The surface covered by this nanobody (VHH) is a patch of β-strands bordered by a short helix and several loops. It belongs to the UPF0235 protein DRN01_01030 from Thermoplasmata, and the sequence shown may be a single domain of that protein. All structures and binding effects described here were inferred by computation, not observed in experiments.

Target sequence: MTNVDDSIGESMEGVTLKIHVSTNSKKNLFPAGYDEWRKSIEIHVTQPPQDNKANKEIIQIISNFFNTKTENVKIISGKSSREKRIMVLSMSKKEVIDKLRGAFDELQ

Starting nanobody: EVKLVESGGGLVQPGGSLRLSCAASGSTVRFAYMGWYRQTPGKQRDLVADIDIDGDTLYGDSVKGRFTISRDNTKNTVYLQMNSLKPEDTAVYYCYGLTELGRYYWGQGTQVTVSS

In silico complex, binder last:
């Protein structure tokens, strides 16, 4: 379906994800789509961008999606930007891609 | 090349205190997070604490209220004040730094032993 692999980096400790954030959405949704031009996974959050509320909600949404603890999900760049890089610990690139592709299939 | 150099470990009695520090050398690398994990033989590493570049902190449940993490971004250095130490705090404490591109750097570890 998508070139989601281009948004995912791999390391010994886990994987990194490039995401693009829409705040003030009607409901939380991850993944909410894939931006082929930006090579970024879309996420929708209900919280506003101010006071780190969106960032905390992003961490919660992503940790729930990957069934992991919030301490294993870190915003490593772009805390003040709609374009963020996320680190997810203790997961392989294959596991992450498989879950994302399953979720993208459900969006269709 | 970035190296993390830990100091401040040692032997202490229960109820005592230690202060760990960890400095990054040889680089202007910017760490999104710096912190510590600890490991006892035969067990997984557990998060002790970390702190992001803006000063936002996270503590493991077993150390909340007893340990305080801080960092000096100008020195690329992170500190861990460890108070009210207990025998179960005995472990090798590993400093880490996590870059904005997702690369981890690890110190060699420093032993903390809490024993009467």
């Amino acid at each position: 379906m998508t070139n989601v692999d281009d948004s995912i980096g791999e390391s010994m400790e886990g994987v990194t994800l490039k995401i693009h954030v829409s705040t003030n959405s009607k409901k939380n949704l991850f993944p909410a789509g894939y931006d082929e031009w930006r090579k970024s996974i879309e996420i929708h959050v209900t919280q506003p961008p101010q006071d780190n509320k969106a960032n905390k909600e992003i961490i919660q949404i992503i940790s729930n999606f990957f069934n992991t603890k919030t301490e294993n999900v870190k915003i490593i760049s772009g805390k003040s930007s709609r374009e963020k890089r996320i680190m997810v610990l203790s997961m392989s690139k294959k596991e992450v891609i498989d879950k994302l592709r399953g979720a993208f299939d459900e969006l269709q | 090349e970035v190296k993390l150099v830990e100091s401040g470990g040692g032997l202490v009695q229960p109820g005592g205190s230690l202060r760990l520090s960890c400095a990054a050398s040889g680089s202007t690398v910017r760490f999104a997070y710096m912190g510590w994990y600890r490991q006892t033989p035969g067990k997984q590493r557990d998060l002790v604490a970390d702190i992001d570049i803006d000063g936002d902190t996270l503590y493991g449940d077993s150390v909340k209220g007893r340990f305080t993490i801080s960092r000096d971004n100008t020195k690329n250095t992170v500190y861990l004040q460890m108070n009210s130490l207990k025998p179960e705090d005995t472990a090798v404490y590993y400093c880490y730094g996590l870059t904005e591109l997702g690369r981890y750097y690890w110190g060699q570890g420093t032993q903390v032993t809490v024993s009467s």

Residues are numbered sequentially along each chain, not by an antibody scheme. In the starting model, the target's strand residues Lys74, Ile75 and Ile76 formed the middle of the patch, meeting the binder's Ala32 and Tyr33 from CDR1 and Leu98 from CDR3. The binder's CDR2 residues Asp50 and Asp52 made salt bridges with target Lys74 and Lys79, respectively. Target Glu71 lay at one margin, and Glu13, Met87 and Leu89 at another.

Each step applied substitutions to the binder and was compared with the best design so far.

## Step 1: Y96K+G102Y

Both substitutions fell in CDR3, where Tyr96 grazed the target's Lys74 and Gly102 lay lightly against its Ser11, Thr16, Ile76 and Met87. The variant underperformed in silico and was dropped. No reliable pose emerged. A new lysine near target Lys74 could have been repelled, or a ring replacing glycine could have crowded the surface.

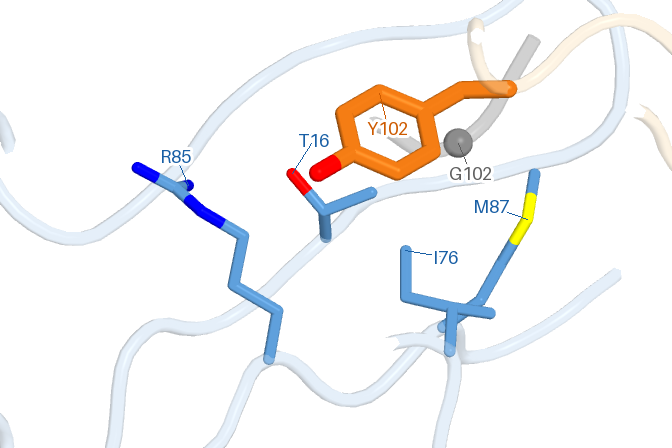
G102Y near target Thr16, Ile76, Arg85 and Met87, with the old side chain gray, the new one orange and target residues blue. Each close-up shows one of several predicted models, with close polar atoms joined by dashes; a bond that most other predictions lack is treated as absent in the text.

## Step 2: L98M+G102Y

Tyrosine again replaced Gly102, while methionine replaced CDR3's Leu98, which rested on target Lys74 and Ile76. This design was expected to be a much weaker binder, and it could not be placed with confidence. Tyr102 was the common factor with the previous step, although losing leucine's compact, branched shape may have added to the cost.

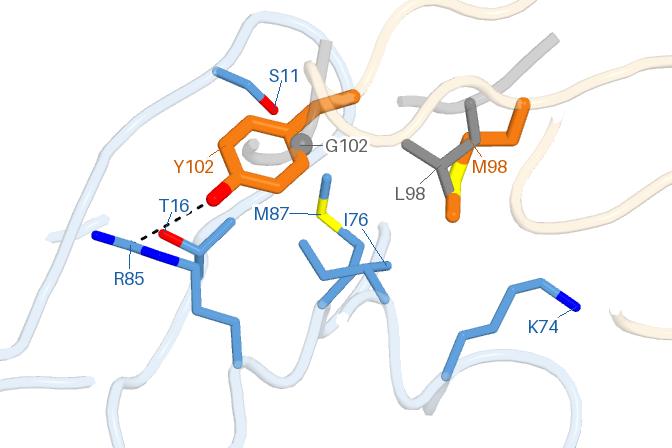
L98M and G102Y among target Thr16, Lys74, Ile76, Arg85 and Met87.

## Step 3: L98Y+Y104F

Leu98, on target Lys74 and Ile76, became aromatic. Further along CDR3, Tyr104, which lay against target Glu13, Met87 and Leu89, lost its hydroxyl. The pair came out far behind in the prediction, with no dependable pose. Tyrosine may have been too large for the space at 98, but its effect could not be separated from its partner's.

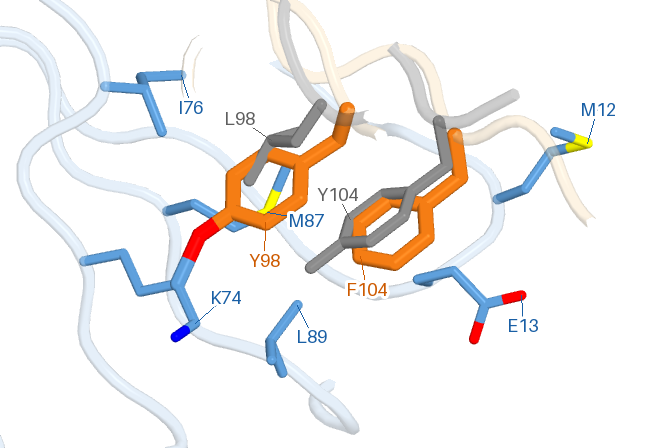
L98Y and Y104F beside target Glu13, Lys74, Ile76, Met87 and Leu89.

## Step 4: Y96G+L101V

Two lightly engaged CDR3 residues were shortened: Tyr96, near target Lys74, and Leu101, which brushed target Thr16, Ile76 and Arg85. Predicted binding was essentially unchanged, so the starting design stayed. Gly96 made no lasting contact, Val101 kept the same faint ones, and the binder's Tyr104 came off target Met87. Neither original side chain appeared essential.

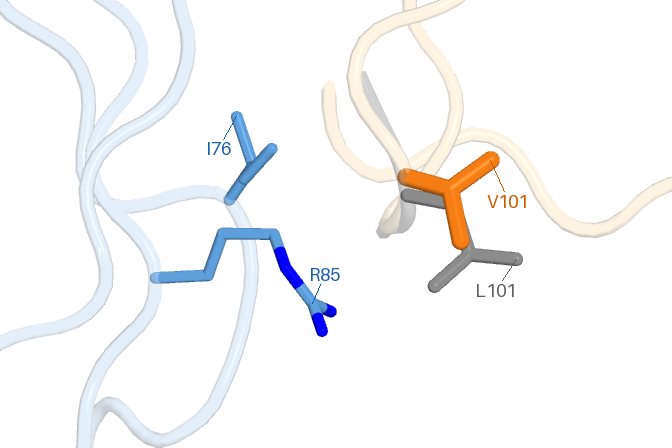
L101V next to target Ile76 and Arg85.

## Step 5: L58N+G102F

Leu58 in CDR2, which leaned on the target's helix at Glu71, became asparagine, and Gly102, close to the target's strands, became phenylalanine. The substitutions were predicted to diminish binding and were discarded. The pose was again uncertain, as with each earlier ring at 102, which suggested limited room there. The shorter, polar Asn58 may also have contributed.

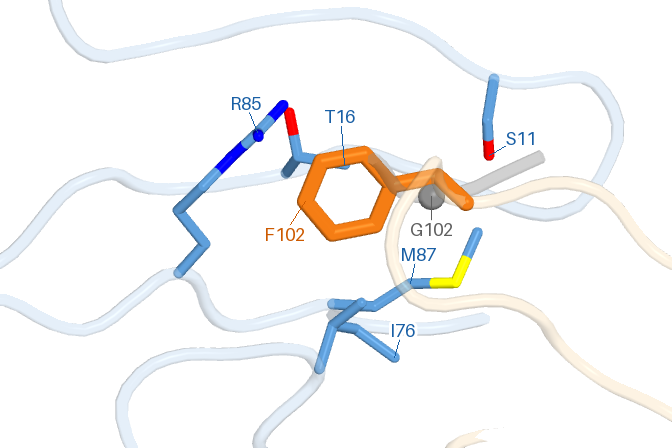
G102F facing target Ser11, Thr16, Ile76, Arg85 and Met87.

## Step 6: L58K+L101E

Charged residues replaced two leucines: Leu58, against target Glu71, and Leu101, loosely near target Thr16, Ile76 and Arg85. The variant outperformed the starting design in silico and became the best design so far.

Lys58 still lay against Glu71, while Glu101 only skimmed Thr16 and Ile76. Lysine can preserve packing with its long hydrocarbon stem while bringing positive charge near a glutamate. That was a plausible benefit, but no salt bridge appeared, and the gain belonged to the pair.

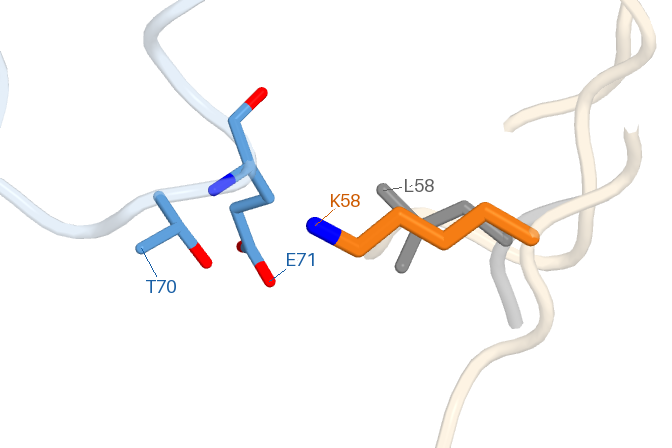
L58K beside target Thr70 and Glu71.

## Step 7: T28S+E100D

Thr28 in CDR1 had no persistent contact with the target, and Glu100 in CDR3 rested on target Ser77. Shortening both left the design about level in the prediction, and it was not adopted. Ser28 remained unengaged, while Asp100 made a backbone hydrogen bond to target Arg85. The shorter acid seemed an even exchange.

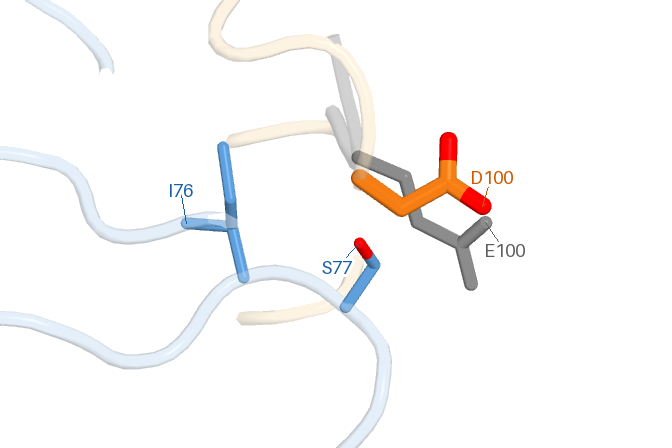
E100D near target Ile76 and Ser77.

## Step 8: Y33D+G102N

The binder's Tyr33 covered target Lys74, Ile75 and Ile76 and hydrogen-bonded to the backbone of Ile75. It became aspartate, while Gly102, lightly touching the target, became asparagine. Binding was predicted to diminish sharply, and no trustworthy pose was found. Aspartate might seem suited to a lysine-bearing patch, but it probably could not replace the ring's broad packing. Asn102 also added bulk at an already suspect position.

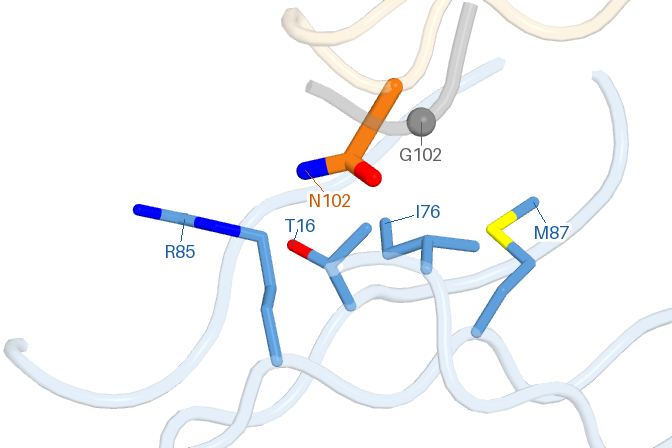
G102N near target Thr16, Ile76, Arg85 and Met87, with the variant overlaid on the earlier design's pose.

## Step 9: Y33M+Y104N

Two binder tyrosines were replaced: Tyr33, on the target's Lys74–Ile76 strand, and Tyr104, on its Glu13, Met87 and Leu89. The result came out behind in the prediction and was set aside.

The nanobody shifted. Met33 only brushed target Ile76, and Asn104 hydrogen-bonded to the backbone of target Glu10. Binder Tyr37 met target Met12, and binder Asp54 paired with target Lys79. However, the binder's Asp50 left its salt bridge with Lys74 for an unfavorable spot near Glu13, while its Lys58 and Leu98 lost Glu71 and Lys74, respectively. One or both tyrosines had apparently helped fix the orientation.

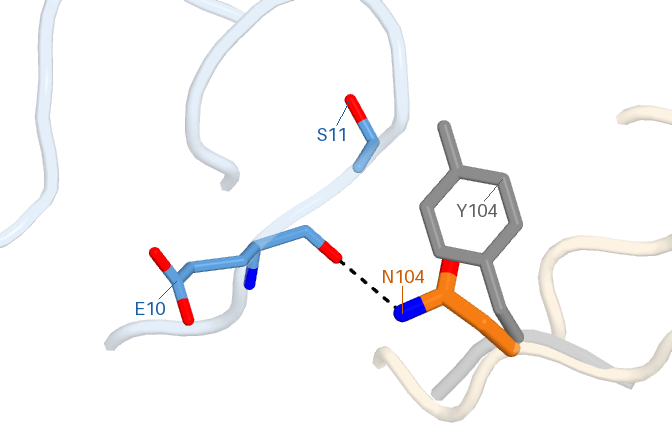
Y104N near target Glu10 and Ser11, with the old binder overlaid on the new pose.

## Step 10: Y33L+D56L

Leucine replaced both Tyr33, with its packing and hydrogen bond on the central strand, and CDR2's Asp56, which grazed target Asn52 and Lys79. The design underperformed badly in silico and had no convincing pose. Leucine could supply neither tyrosine's flat face nor its hydroxyl, and removing an acid near Lys79 may have compounded the loss.

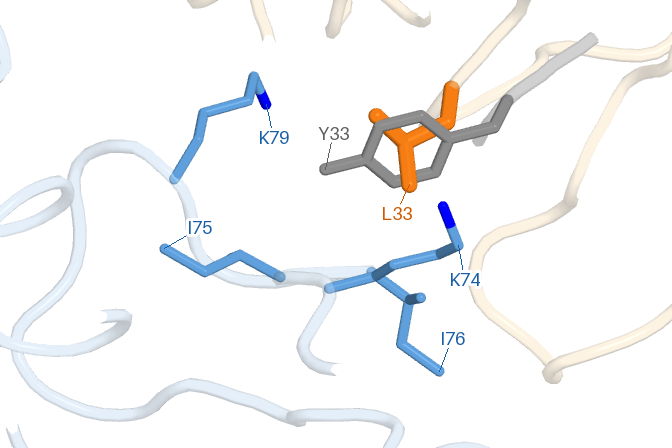
Y33L against target Lys74, Ile75, Ile76 and Lys79.

## Step 11: Y104M

A single substitution changed the binder's Tyr104, which touched target Glu13, Met87 and Leu89. It was predicted to boost binding greatly, and the variant became the best design so far.

Met104 packed only on Glu13, while over in CDR2, Asp54 gained a salt bridge to target Lys79. The credit here went to one substitution, even though its own contacts shrank. A flexible side chain may have let the nanobody settle more favorably than a rigid ring allowed.

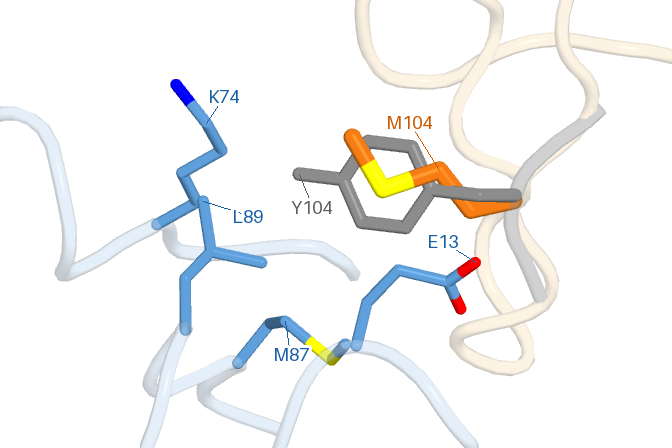
Y104M among target Glu13, Lys74, Met87 and Leu89.

## Step 12: Y33R+E100T

Tyr33, on target Lys74 through Ile76, became arginine, and Glu100, now resting on target Ile76, became threonine. This variant was expected to be a weaker binder and was not kept. Thr100 packed on Ile76 and Ser77. Arg33 stayed against Lys74 but lost the hydrogen bond to Ile75 and brought two positive charges together, a likely source of the penalty.

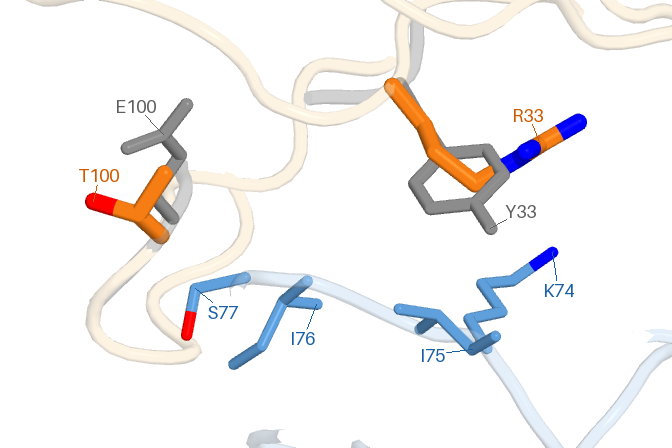
Y33R and E100T along target Lys74, Ile75, Ile76 and Ser77.

## Step 13: E100L+M104F

Glu100, against target Ile76, and Met104, against target Glu13, became leucine and phenylalanine. The prediction put this design behind, so it went no further. Leu100 made only glancing contact with target Ile76, Ser77 and Arg85. Phe104 reached Glu13, Met87 and Leu89, as tyrosine had, while binder Leu98 lost Met87. This fitted the idea that a ring at 104 hindered neighboring packing, though losing the acid at 100 could also have mattered.

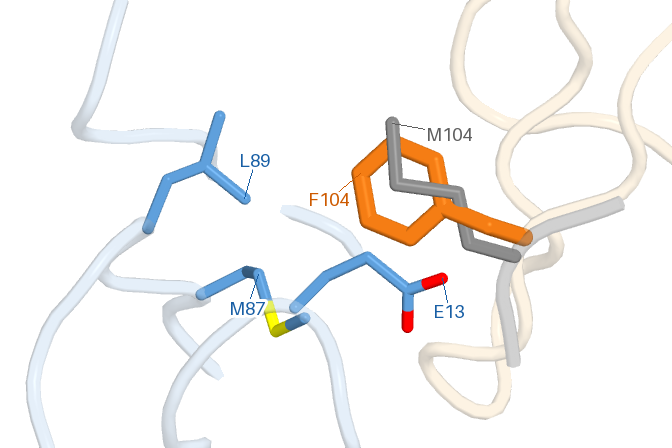
M104F beside target Glu13, Met87 and Leu89.

## Step 14: D52E+G102A

Each residue grew by one carbon: CDR2's Asp52, salt-bridged to target Lys79, and CDR3's Gly102, faintly touching target Ser11, Thr16, Ile76 and Met87. The variant came out ahead in the prediction and became the best design so far.

Glu52 kept the salt bridge and also packed on Lys79, and Ala102 settled against Met87. Elsewhere in the binder, Asp54 gained packing on Lys79, and Glu100 formed a backbone hydrogen bond to target Arg85. The longer acid and the added methyl probably filled small gaps, but their separate contributions were unknown.

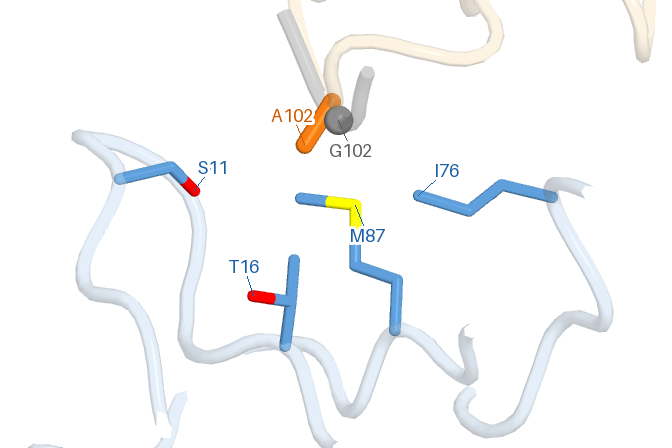
G102A near target Ser11, Thr16, Ile76 and Met87.

## Step 15: Y33Q+A102L

Glutamine replaced Tyr33, which lay on target Lys74 and Ile75 and bonded to the latter's backbone. Leucine replaced Ala102, on target Met87. The design was expected to be a far weaker binder, and its placement was unreliable. Glutamine offered hydrogen bonding without a ring, and leucine probably overfilled a space that had accepted a methyl. Either could have been responsible.

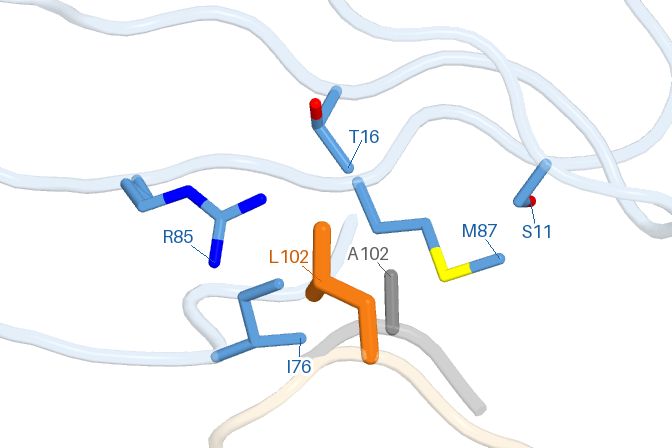
A102L near target Ser11, Thr16, Ile76, Arg85 and Met87, with the variant overlaid on the earlier design's pose.

## Step 16: E52K+Y96P

The binder's Glu52 was paired with target Lys79, and its Tyr96 by now hydrogen-bonded to target Lys74. Changing them to lysine and proline was predicted to diminish binding severely. Lys52 merely grazed target Ile75, Pro96 had no stable contact, and binder Leu98 lost target Met87. Charge reversal removed a salt bridge, and proline may have distorted the base of CDR3 in a way glycine had not.

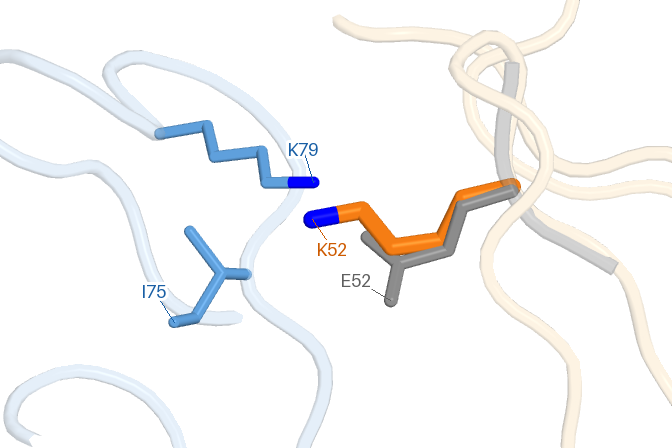
E52K near target Ile75 and Lys79.

## Step 17: T99I+E100T

In CDR3, Thr99 brushed target Ile76, while Glu100 rested on target Ser77 and made a backbone hydrogen bond to Arg85. With isoleucine and threonine in their places, the design underperformed by a wide margin in silico. Both new residues kept the same contacts, which therefore did not explain the loss.

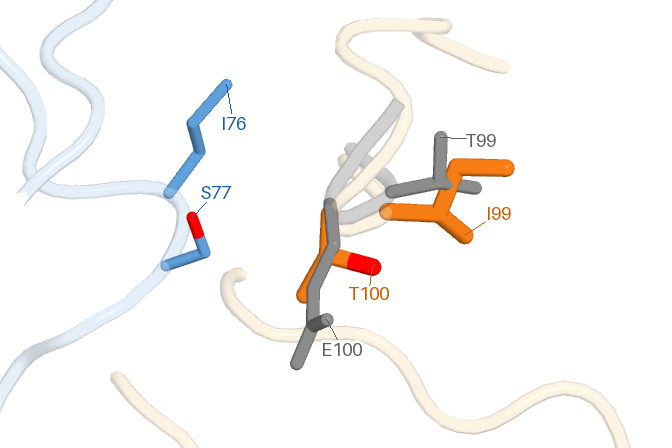
T99I and E100T beside target Ile76 and Ser77.

## What this target wants from a binder

The best design overall came from step 14 and carried D52E+L58K+L101E+G102A+Y104M. It had a confidently modelled interface and was expected to be a much stronger binder than the start.

Final nanobody: EVKLVESGGGLVQPGGSLRLSCAASGSTVRFAYMGWYRQTPGKQRDLVADIEIDGDTKYGDSVKGRFTISRDNTKNTVYLQMNSLKPEDTAVYYCYGLTEEARMYWGQGTQVTVSS

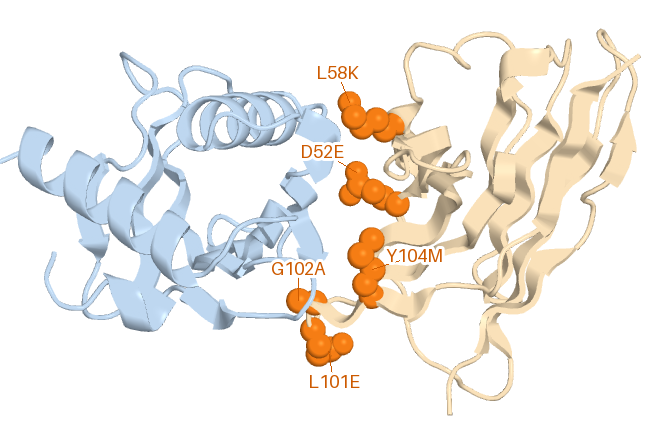
The final complex, with the target pale blue, the binder pale orange and side chains that differ from the start shown as orange spheres.

At the center, the predictions favored keeping the binder's Tyr33 and Leu98 over the target's Lys74–Ile76 strand. Tyrosine combined a broad face with a hydrogen bond to the strand's backbone, and leucine supplied compact hydrophobic packing. Every variant replacing either fared worse, although each also carried a second substitution.

Around that center, they favored complementary charge. In the final model, binder Asp50 paired with target Lys74, and binder Glu52, Asp54 and Asp56 all paired with target Lys79. The binder's Lys58 lay on target Glu71 and hydrogen-bonded to Thr70.

In CDR3, they favored flexible methionine at 104, the only benefit isolated by a single substitution, along with small alanine at 102 against target Met87 and an acid at 100. Position 101 seemed permissive. The predictions argued against anything larger than alanine at 102, rings at 104, proline at 96, and positive charge at 33 or 52 facing the target's lysines.